Designing a minibinder against a STAS/SEC14 domain protein

The target, a STAS/SEC14 domain-containing protein from Alphaproteobacteria: MIRHDLSQWPLVLSAARDSMSPEEQLAFLSDWTSWLDRGEPFSTLRVFTDVDALERPEGSAREARAWLQSNGERIKRLVIGMATVVPASALEEMSRMNAEKLYGVPAQIFDEANEATMWLASVSAVRGKPVHMGHVLRSLTDLCRPS

The starting binder, 94 residues long: EDPADRRYRRRLRSLSPRNRRRLRRLFGRAALLFFFFFGDDFVDFFFNLLLIALEEASEDDEEEIVEFFVSAIYYFGGDEEEAAALLRRARRRR

A model of the two together, with the target as the first chain:
């Protein structure tokens, strides 16, 4: 399950808990399309609260690749920075994926939300887009709360 | 039924239980970053993952893992030229 908070736009906050179904992954791609359709630069902070949230949904790989091929140019143009927070047990493996090279945009992986938010603030400041740290951390606390 | 999907499932089943679990986990985690992995070079994505997979593998498993990655390229919608590019990079690494 993945939830989003756009109240801090142009910073999009997301929290993922437990495994995602193929339908949830397609909905996530649709949400991303709507953010790209706004046509404004934005950044994203994604928190994966548990290792099950890091599991790929079965049966949606081709759709996801097709979506990336259709939208890759817009992602490079509009996405200011991308921070991903993972459980500490997954940090080493995920960090080896050289996120900036793979994404084509500034990207980094963390195991603490505070550090990820500070990094995004520094990346966003270069583009003249301030980040309200207190608001972000409160929104993340709410997003990560179990339903 | 897509022949690439059938090949991928067959290769996945033929892996040892340990390698199957490791590679499913690796691809699962990479795929959740998926929007964000593919810069301009689809092959770079797969080669980076291949290097990670081979770091934890025995020499006896290398060919099996490389063949799995070739099948994965097709499964994710790649073509023969992209698969050949992965193999060329894997050979040059050696």
């Amino acid at each position: 399950m993945i939830r989003h908070d756009l109240s801090q736009w142009p910073l999009v906050l997301s929290a993922a808990r437990d495994s995602m179904s193929p339908e949830e992954q397609l909905a996530f791609l649709s949400d991303w399309t709507s953010w790209l359709d706004r046509g404004e630069p934005f950044s994203t902070l994604r928190v994966f609260t548990d290792v099950d949230a890091l599991e790929r949904p079965e049966g949606s790989a081709r759709e996801a690749r097709a979506w990336l091929q259709s939208n890759g140019e817009r992602i490079k143009r509009l996405v200011i920075g991308m921070a991903t927070v993972v459980p500490a047990s997954a940090l080493e493996e995920m960090s080896r994926m050289n996120a900036e090279k793979l994404y084509g945009v500034p990207a980094q992986i963390f195991d603490e939300a505070n550090e990820a938010t500070m990094w995004l603030a520094s990346v966003s400041a270069v583009r003249g887009k301030p980040v309200h740290m207190g608001h972000v951390l409160r929104s993340l606390t709410d997003l990560c709360r179990p339903s | 039924e897509d022949p690439a999907d059938r090949r991928y499932r067959r290769r996945l089943r033929s892996l040892s239980p340990r390698n199957r679990r490791r590679l499913r986990r690796l691809f699962g985690r990479a795929a959740l970053l998926f929007f964000f992995f593919f810069g301009d070079d689809f092959v770079d994505f797969f080669f980076n993952l291949l290097l990670i997979a081979l770091e934890e593998a025995s020499e006896d498993d290398e060919e099996e893992i490389v063949e799995f990655f070739v099948s994965a390229i097709y499964y994710f919608g790649g073509d023969e030229e992209e698969a050949a590019a992965l193999l060329r990079r894997a050979r040059r690494r050696r």

The site is largely helical. Its hydrophobic residues include Phe28, Phe48, Leu54, Trp67, Met94, Met97 and Leu102, and its charged residues include Arg46, Arg56, Glu58, Arg62, Arg65, Glu93 and Arg96. The starting binder meets it mainly through helix 2 and the following loop, with further contacts from helices 3 and 4 and near both ends of the chain.

All structures and effects here are predicted, and none rests on a binding measurement. Each variant is made from, and compared with, the working design, meaning the best one so far.

1. What does L33F do in binder helix 2? It is expected to hurt, so the starting design stays. Leu33 nestles among the target's Thr84, Met94, Met97 and Ile109, whereas the phenylalanine variant cannot be placed reliably on the target. The ring may be too bulky for this pocket.

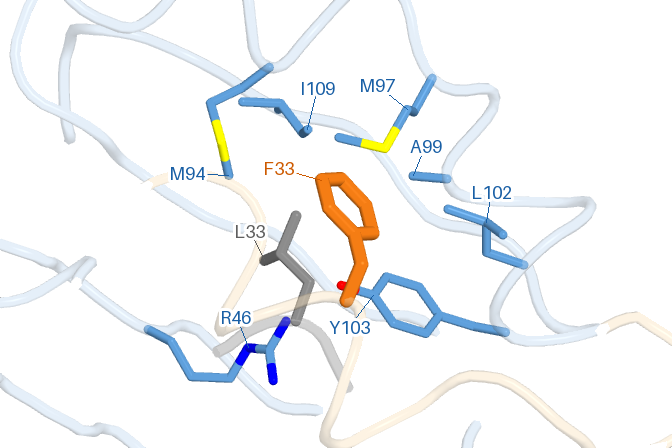
L33F is shown with the old side chain in gray, the new one in orange and target residues, including Met94, Met97 and Ile109, in blue. Throughout, dashed lines are the polar contacts of just the one model drawn; the text follows the consensus of the predictions, so the two can differ.

2. How does A31S/L32E/F38L fare in helix 2 and the following loop? It ranks better and becomes the working design. Ala31 simply touches target Arg56, while Ser31 hydrogen-bonds to the target backbone at Leu54 and Arg56. Glu32 keeps the leucine's contacts with target Phe48 and Leu54 and adds salt bridges to Arg46 and Arg56. Leu38 retains target Leu68 and also reaches Ile75, Lys76 and Tyr103. Better polar pairing is a plausible reason, but the three contributions cannot be separated.

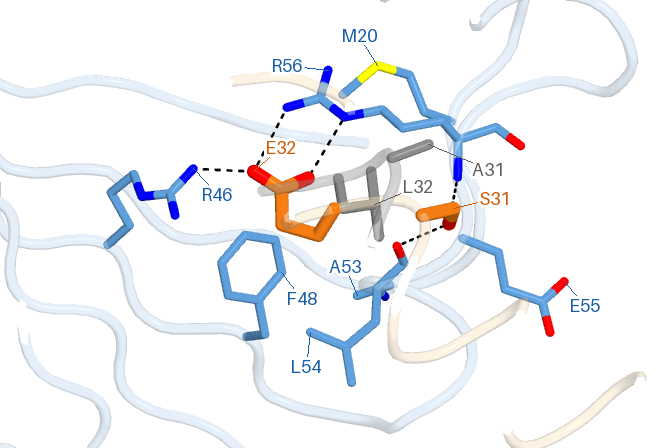
L32E and A31S appear with target residues including Arg46, Phe48, Leu54 and Arg56.

3. What follows from A30S in helix 2? The mutation is computed to be unfavorable and is dropped. Both side chains lie against target Met97, but binder Phe35 loses contact with target Phe28 and Leu29. A hydroxyl may suit the nonpolar methionine poorly and shift the helix.

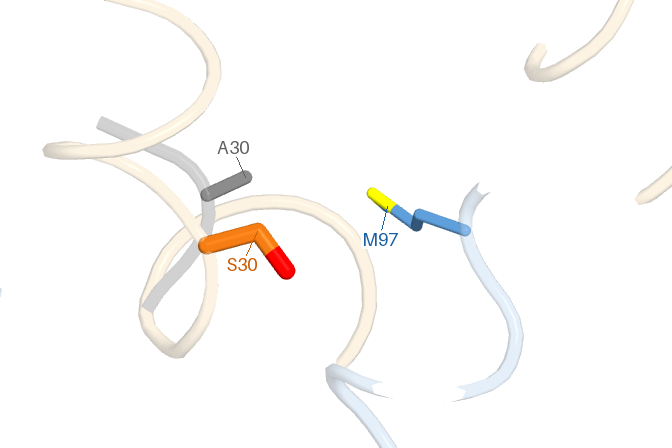
A30S is drawn beside target Met97.

4. What about N48E in helix 3? It ranks about the same, and the working design stands. Asn48 hydrogen-bonds to the backbone of target Arg96, while Glu48 finds no lasting partner. That bond therefore seems to contribute little.

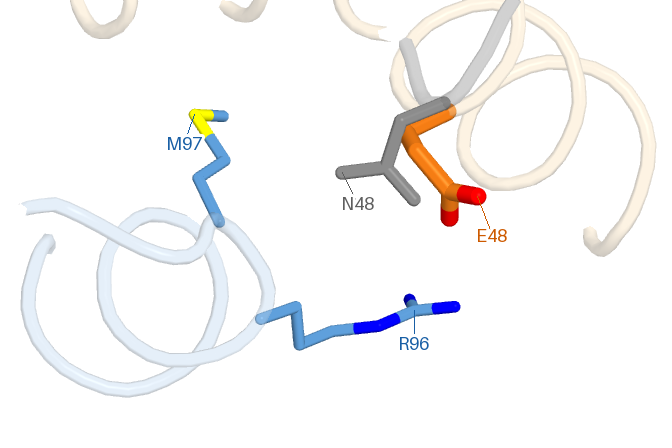
N48E appears with target Arg96 and Met97.

5. How does the design respond to R25Y in helix 2? It ranks far worse, so Arg25 stays. The arginine forms a salt bridge with target Glu93, and with tyrosine no dependable bound arrangement emerges. Losing the positive charge opposite this acid is the likely cause.

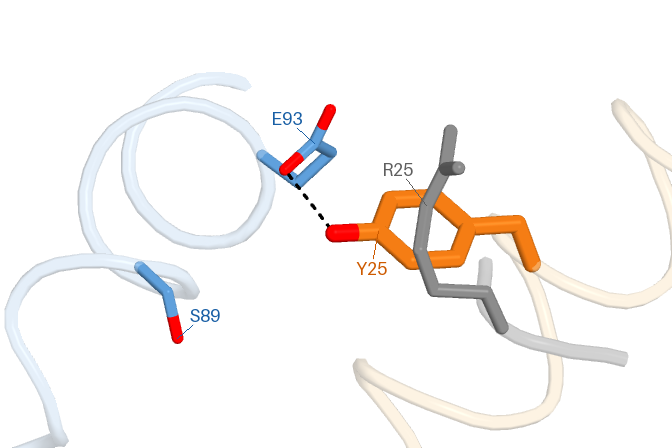
R25Y is shown with target Ser89 and Glu93.

6. What is the effect of F37I/Y75E? The pair is expected to help and is carried forward. In the loop after helix 2, Phe37 touches target Leu102, while Ile37 also meets Ala99 and Tyr103. In helix 4, Glu75 keeps the tyrosine's hydrogen bonds to target Gly59 and Arg62 and adds a salt bridge to Arg62, despite sitting near the like-charged Glu58. Closer loop packing, the new charge pair or both could be responsible.

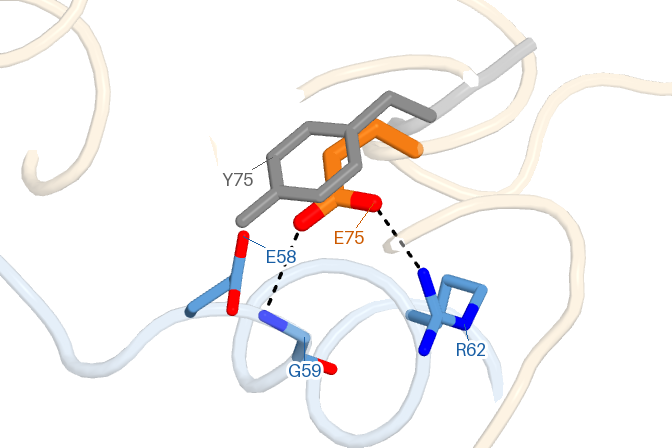
Y75E is drawn with target Glu58, Gly59 and Arg62.

7. Where does E32Y/N48K/I52A rank? It ranks far worse and is discarded. In the working design, Glu32 pairs with target Arg46 and Arg56, Asn48 bonds to the backbone of target Met97, and Ile52 in helix 3 rests on target Arg96 and Met97. The variant yields no trustworthy complex. Removing the acid or shrinking the isoleucine could be costly, though no mutation is isolated.

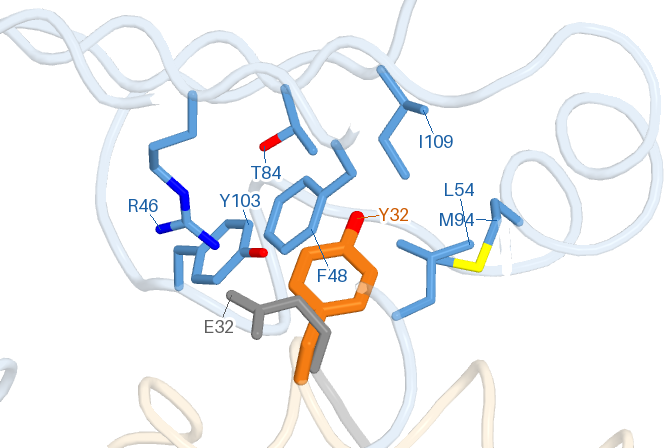
E32Y appears among target residues including Arg46, Phe48 and Leu54.

8. Does L51V in helix 3 make a difference? It is computed to be roughly neutral and is not kept. Neither side chain has a persistent target contact, which probably explains why the shorter one is tolerated.

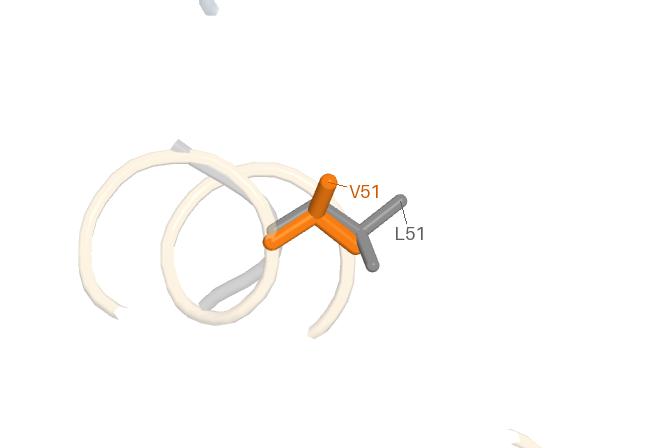
L51V is shown with no target residue near enough to draw.

9. What happens with D5A/I52E? This pair is expected to hurt greatly and is left behind. Asp5 in helix 1 forms a salt bridge with target Arg62, and Ile52 lies against target Arg96 and Met97. The variant's placement is too uncertain to read new contacts. Glutamate may be a poor cover for the methionine, but the missing aspartate could also matter.

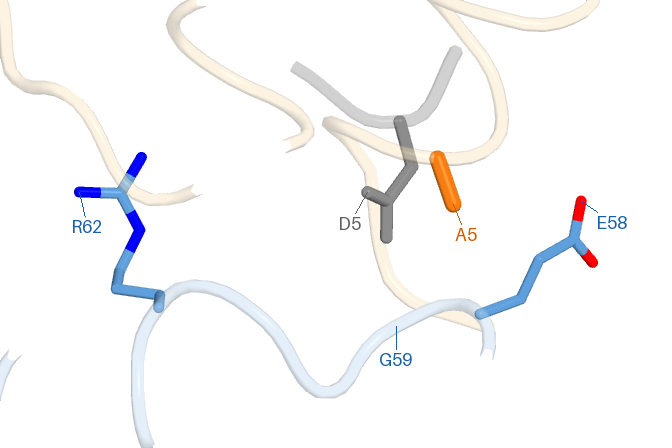
D5A appears with target Glu58, Gly59 and Arg62.

10. How does A84E in helix 5 compare? The ranking hardly moves, and Ala84 remains. Neither alanine nor glutamate engages the target steadily, so the added charge apparently has no partner there.

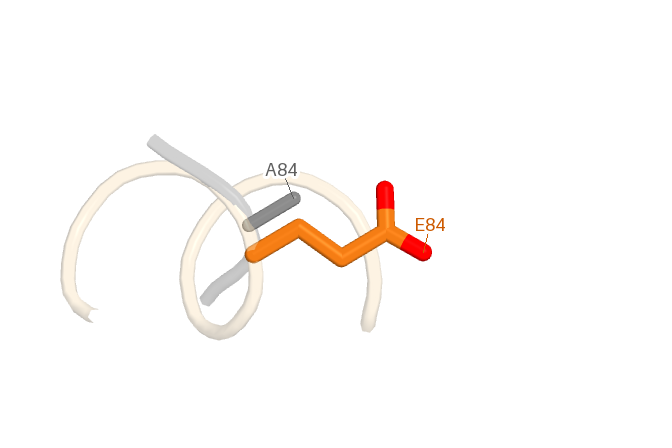
A84E is drawn without target residues, as none lies close.

11. What comes of D2E/L26R? It is computed to be strongly unfavorable and is rejected. Near the binder's N terminus, Asp2 pairs with target Arg62, but Glu2 does not, and binder Asp5 loses its bridge to that arginine too. In helix 2, Leu26 touches target Glu93, while Arg26 adds a salt bridge to it but sits near target Arg96. The lost pairs, repulsion between arginines or both may outweigh the gain.

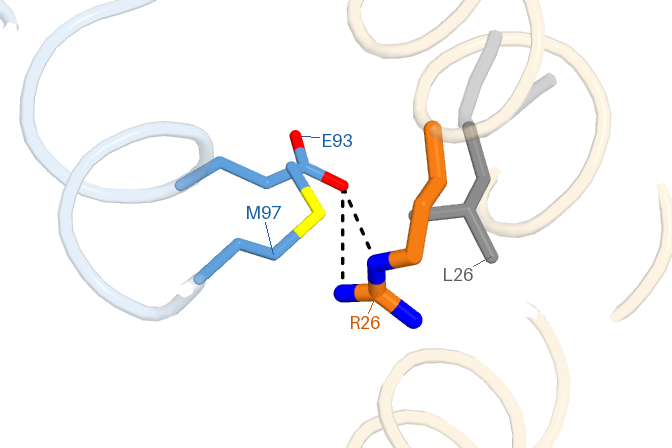
L26R is shown with target Glu93 and Met97.

12. What does E62A do in binder helix 4? It is expected to make little difference, and the working design is unchanged. This position has no regular contact with the target before or after, consistent with a dispensable charge.

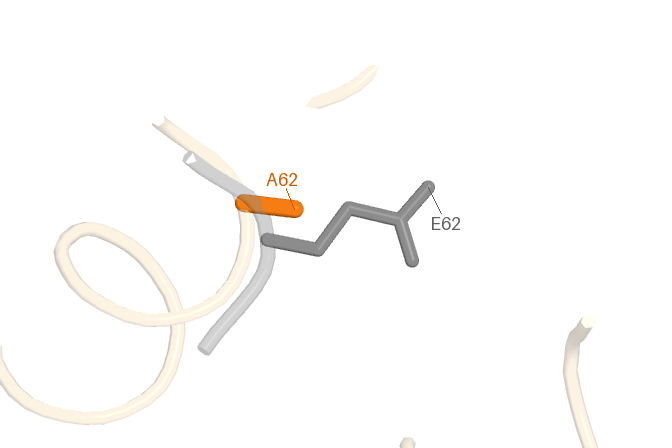
E62A appears with no target residue in drawing range.

13. How does L86F in helix 5 fare? It ranks worse and is set aside. Neither residue holds a target contact, although elsewhere binder Asp5 parts from target Glu58 and binder Leu33 from target Ala99. The contacts do not clearly explain the result.

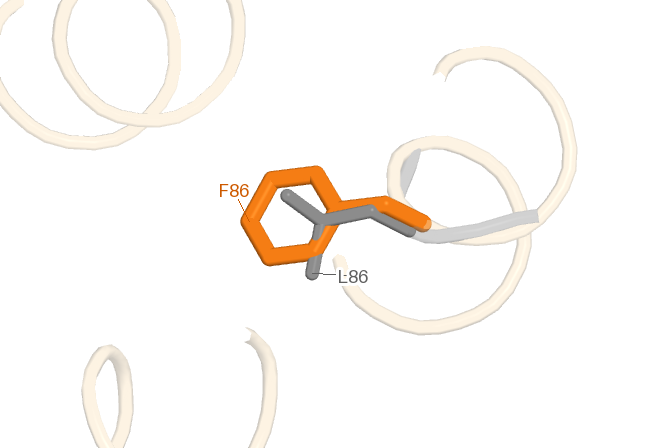
L86F is shown with no target residue close by.

14. What results from F34I in helix 2? The mutation is computed to be favorable and joins the working design. Phe34 only grazes target Leu68, and Ile34 has no sustained target contact. Nearby, binder Ser31 gains contact with target Glu55, binder Leu33 a backbone hydrogen bond to target Tyr103, and binder Leu38 contact with target Gln69. Removing an underused ring may let these neighbors settle.

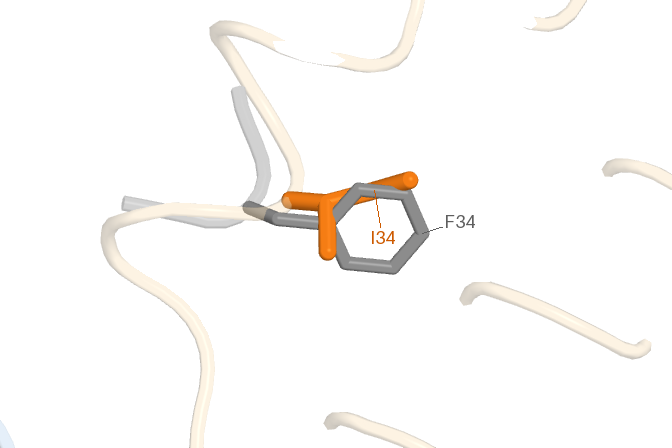
F34I is drawn with no target residue near enough to include.

15. What is the outcome of F35H/Y74Q? It is expected to hurt and is not adopted. Phe35 in helix 2 contacts target Phe28, Leu29, Arg56, Ala64 and Trp67. His35 gives up Phe28, Leu29 and Trp67, and hydrogen-bonds to target Ser60 and the Ala61 backbone. Binder position 74 only brushes target Arg62 either way. Lost hydrophobic packing at position 35 is the likelier cause, though it is not tested alone.

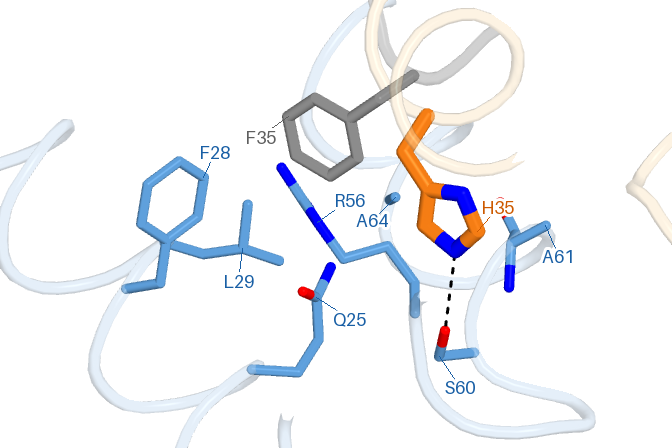
F35H appears with target residues including Phe28, Leu29, Ser60 and Ala61.

The best design overall is variant 14, which carries A31S/L32E/F34I/F37I/F38L/Y75E. It ranks far better than the start, and its interface is predicted with confidence.

Its sequence: EDPADRRYRRRLRSLSPRNRRRLRRLFGRASELIFFILGDDFVDFFFNLLLIALEEASEDDEEEIVEFFVSAIYEFGGDEEEAAALLRRARRRR

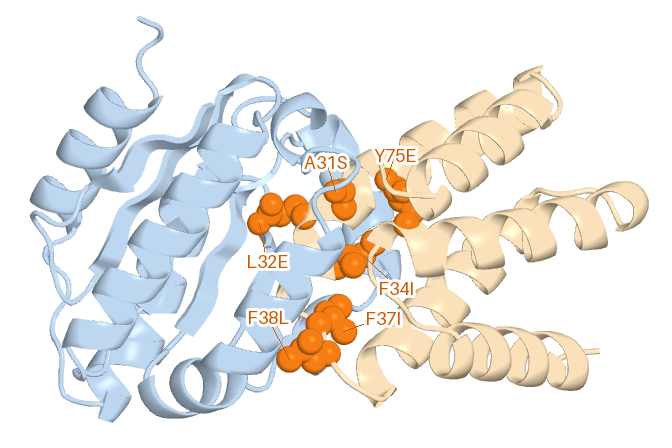
The final complex shows the target in pale blue, the binder in pale orange and the side chains that differ from the start as orange spheres.

For this target, the predictions favor a hydrophobic center on binder helix 2 and the following loop. It has a small, nonpolar Ala30 against target Met97, Leu33 between target Met94 and Ile109, and aromatic Phe35 against target Phe28, Leu29 and Trp67. Isoleucine is preferred to phenylalanine at binder position 34, and aliphatic residues at 37 and 38 belong to favorable combinations. Binder Ile52 extends the cover of target Met97, and both combinations that replace it rank far worse.

Around that center, the predictions favor matched polar groups, most clearly binder Arg25 opposite target Glu93. With support only from combined mutations, they also favor Ser31 by the target backbone, Glu32 by target Arg46 and Arg56, Asp2 paired with target Arg62, and Glu75, although its salt bridge does not persist in the final model.

They disfavor aromatic replacements at binder positions 25, 33 and 86, serine at 30, and probably histidine at 35 or loss of the acid at 32. The mutations tried at 51, 62 and 84, which lack steady target contacts, leave predicted binding about where it was.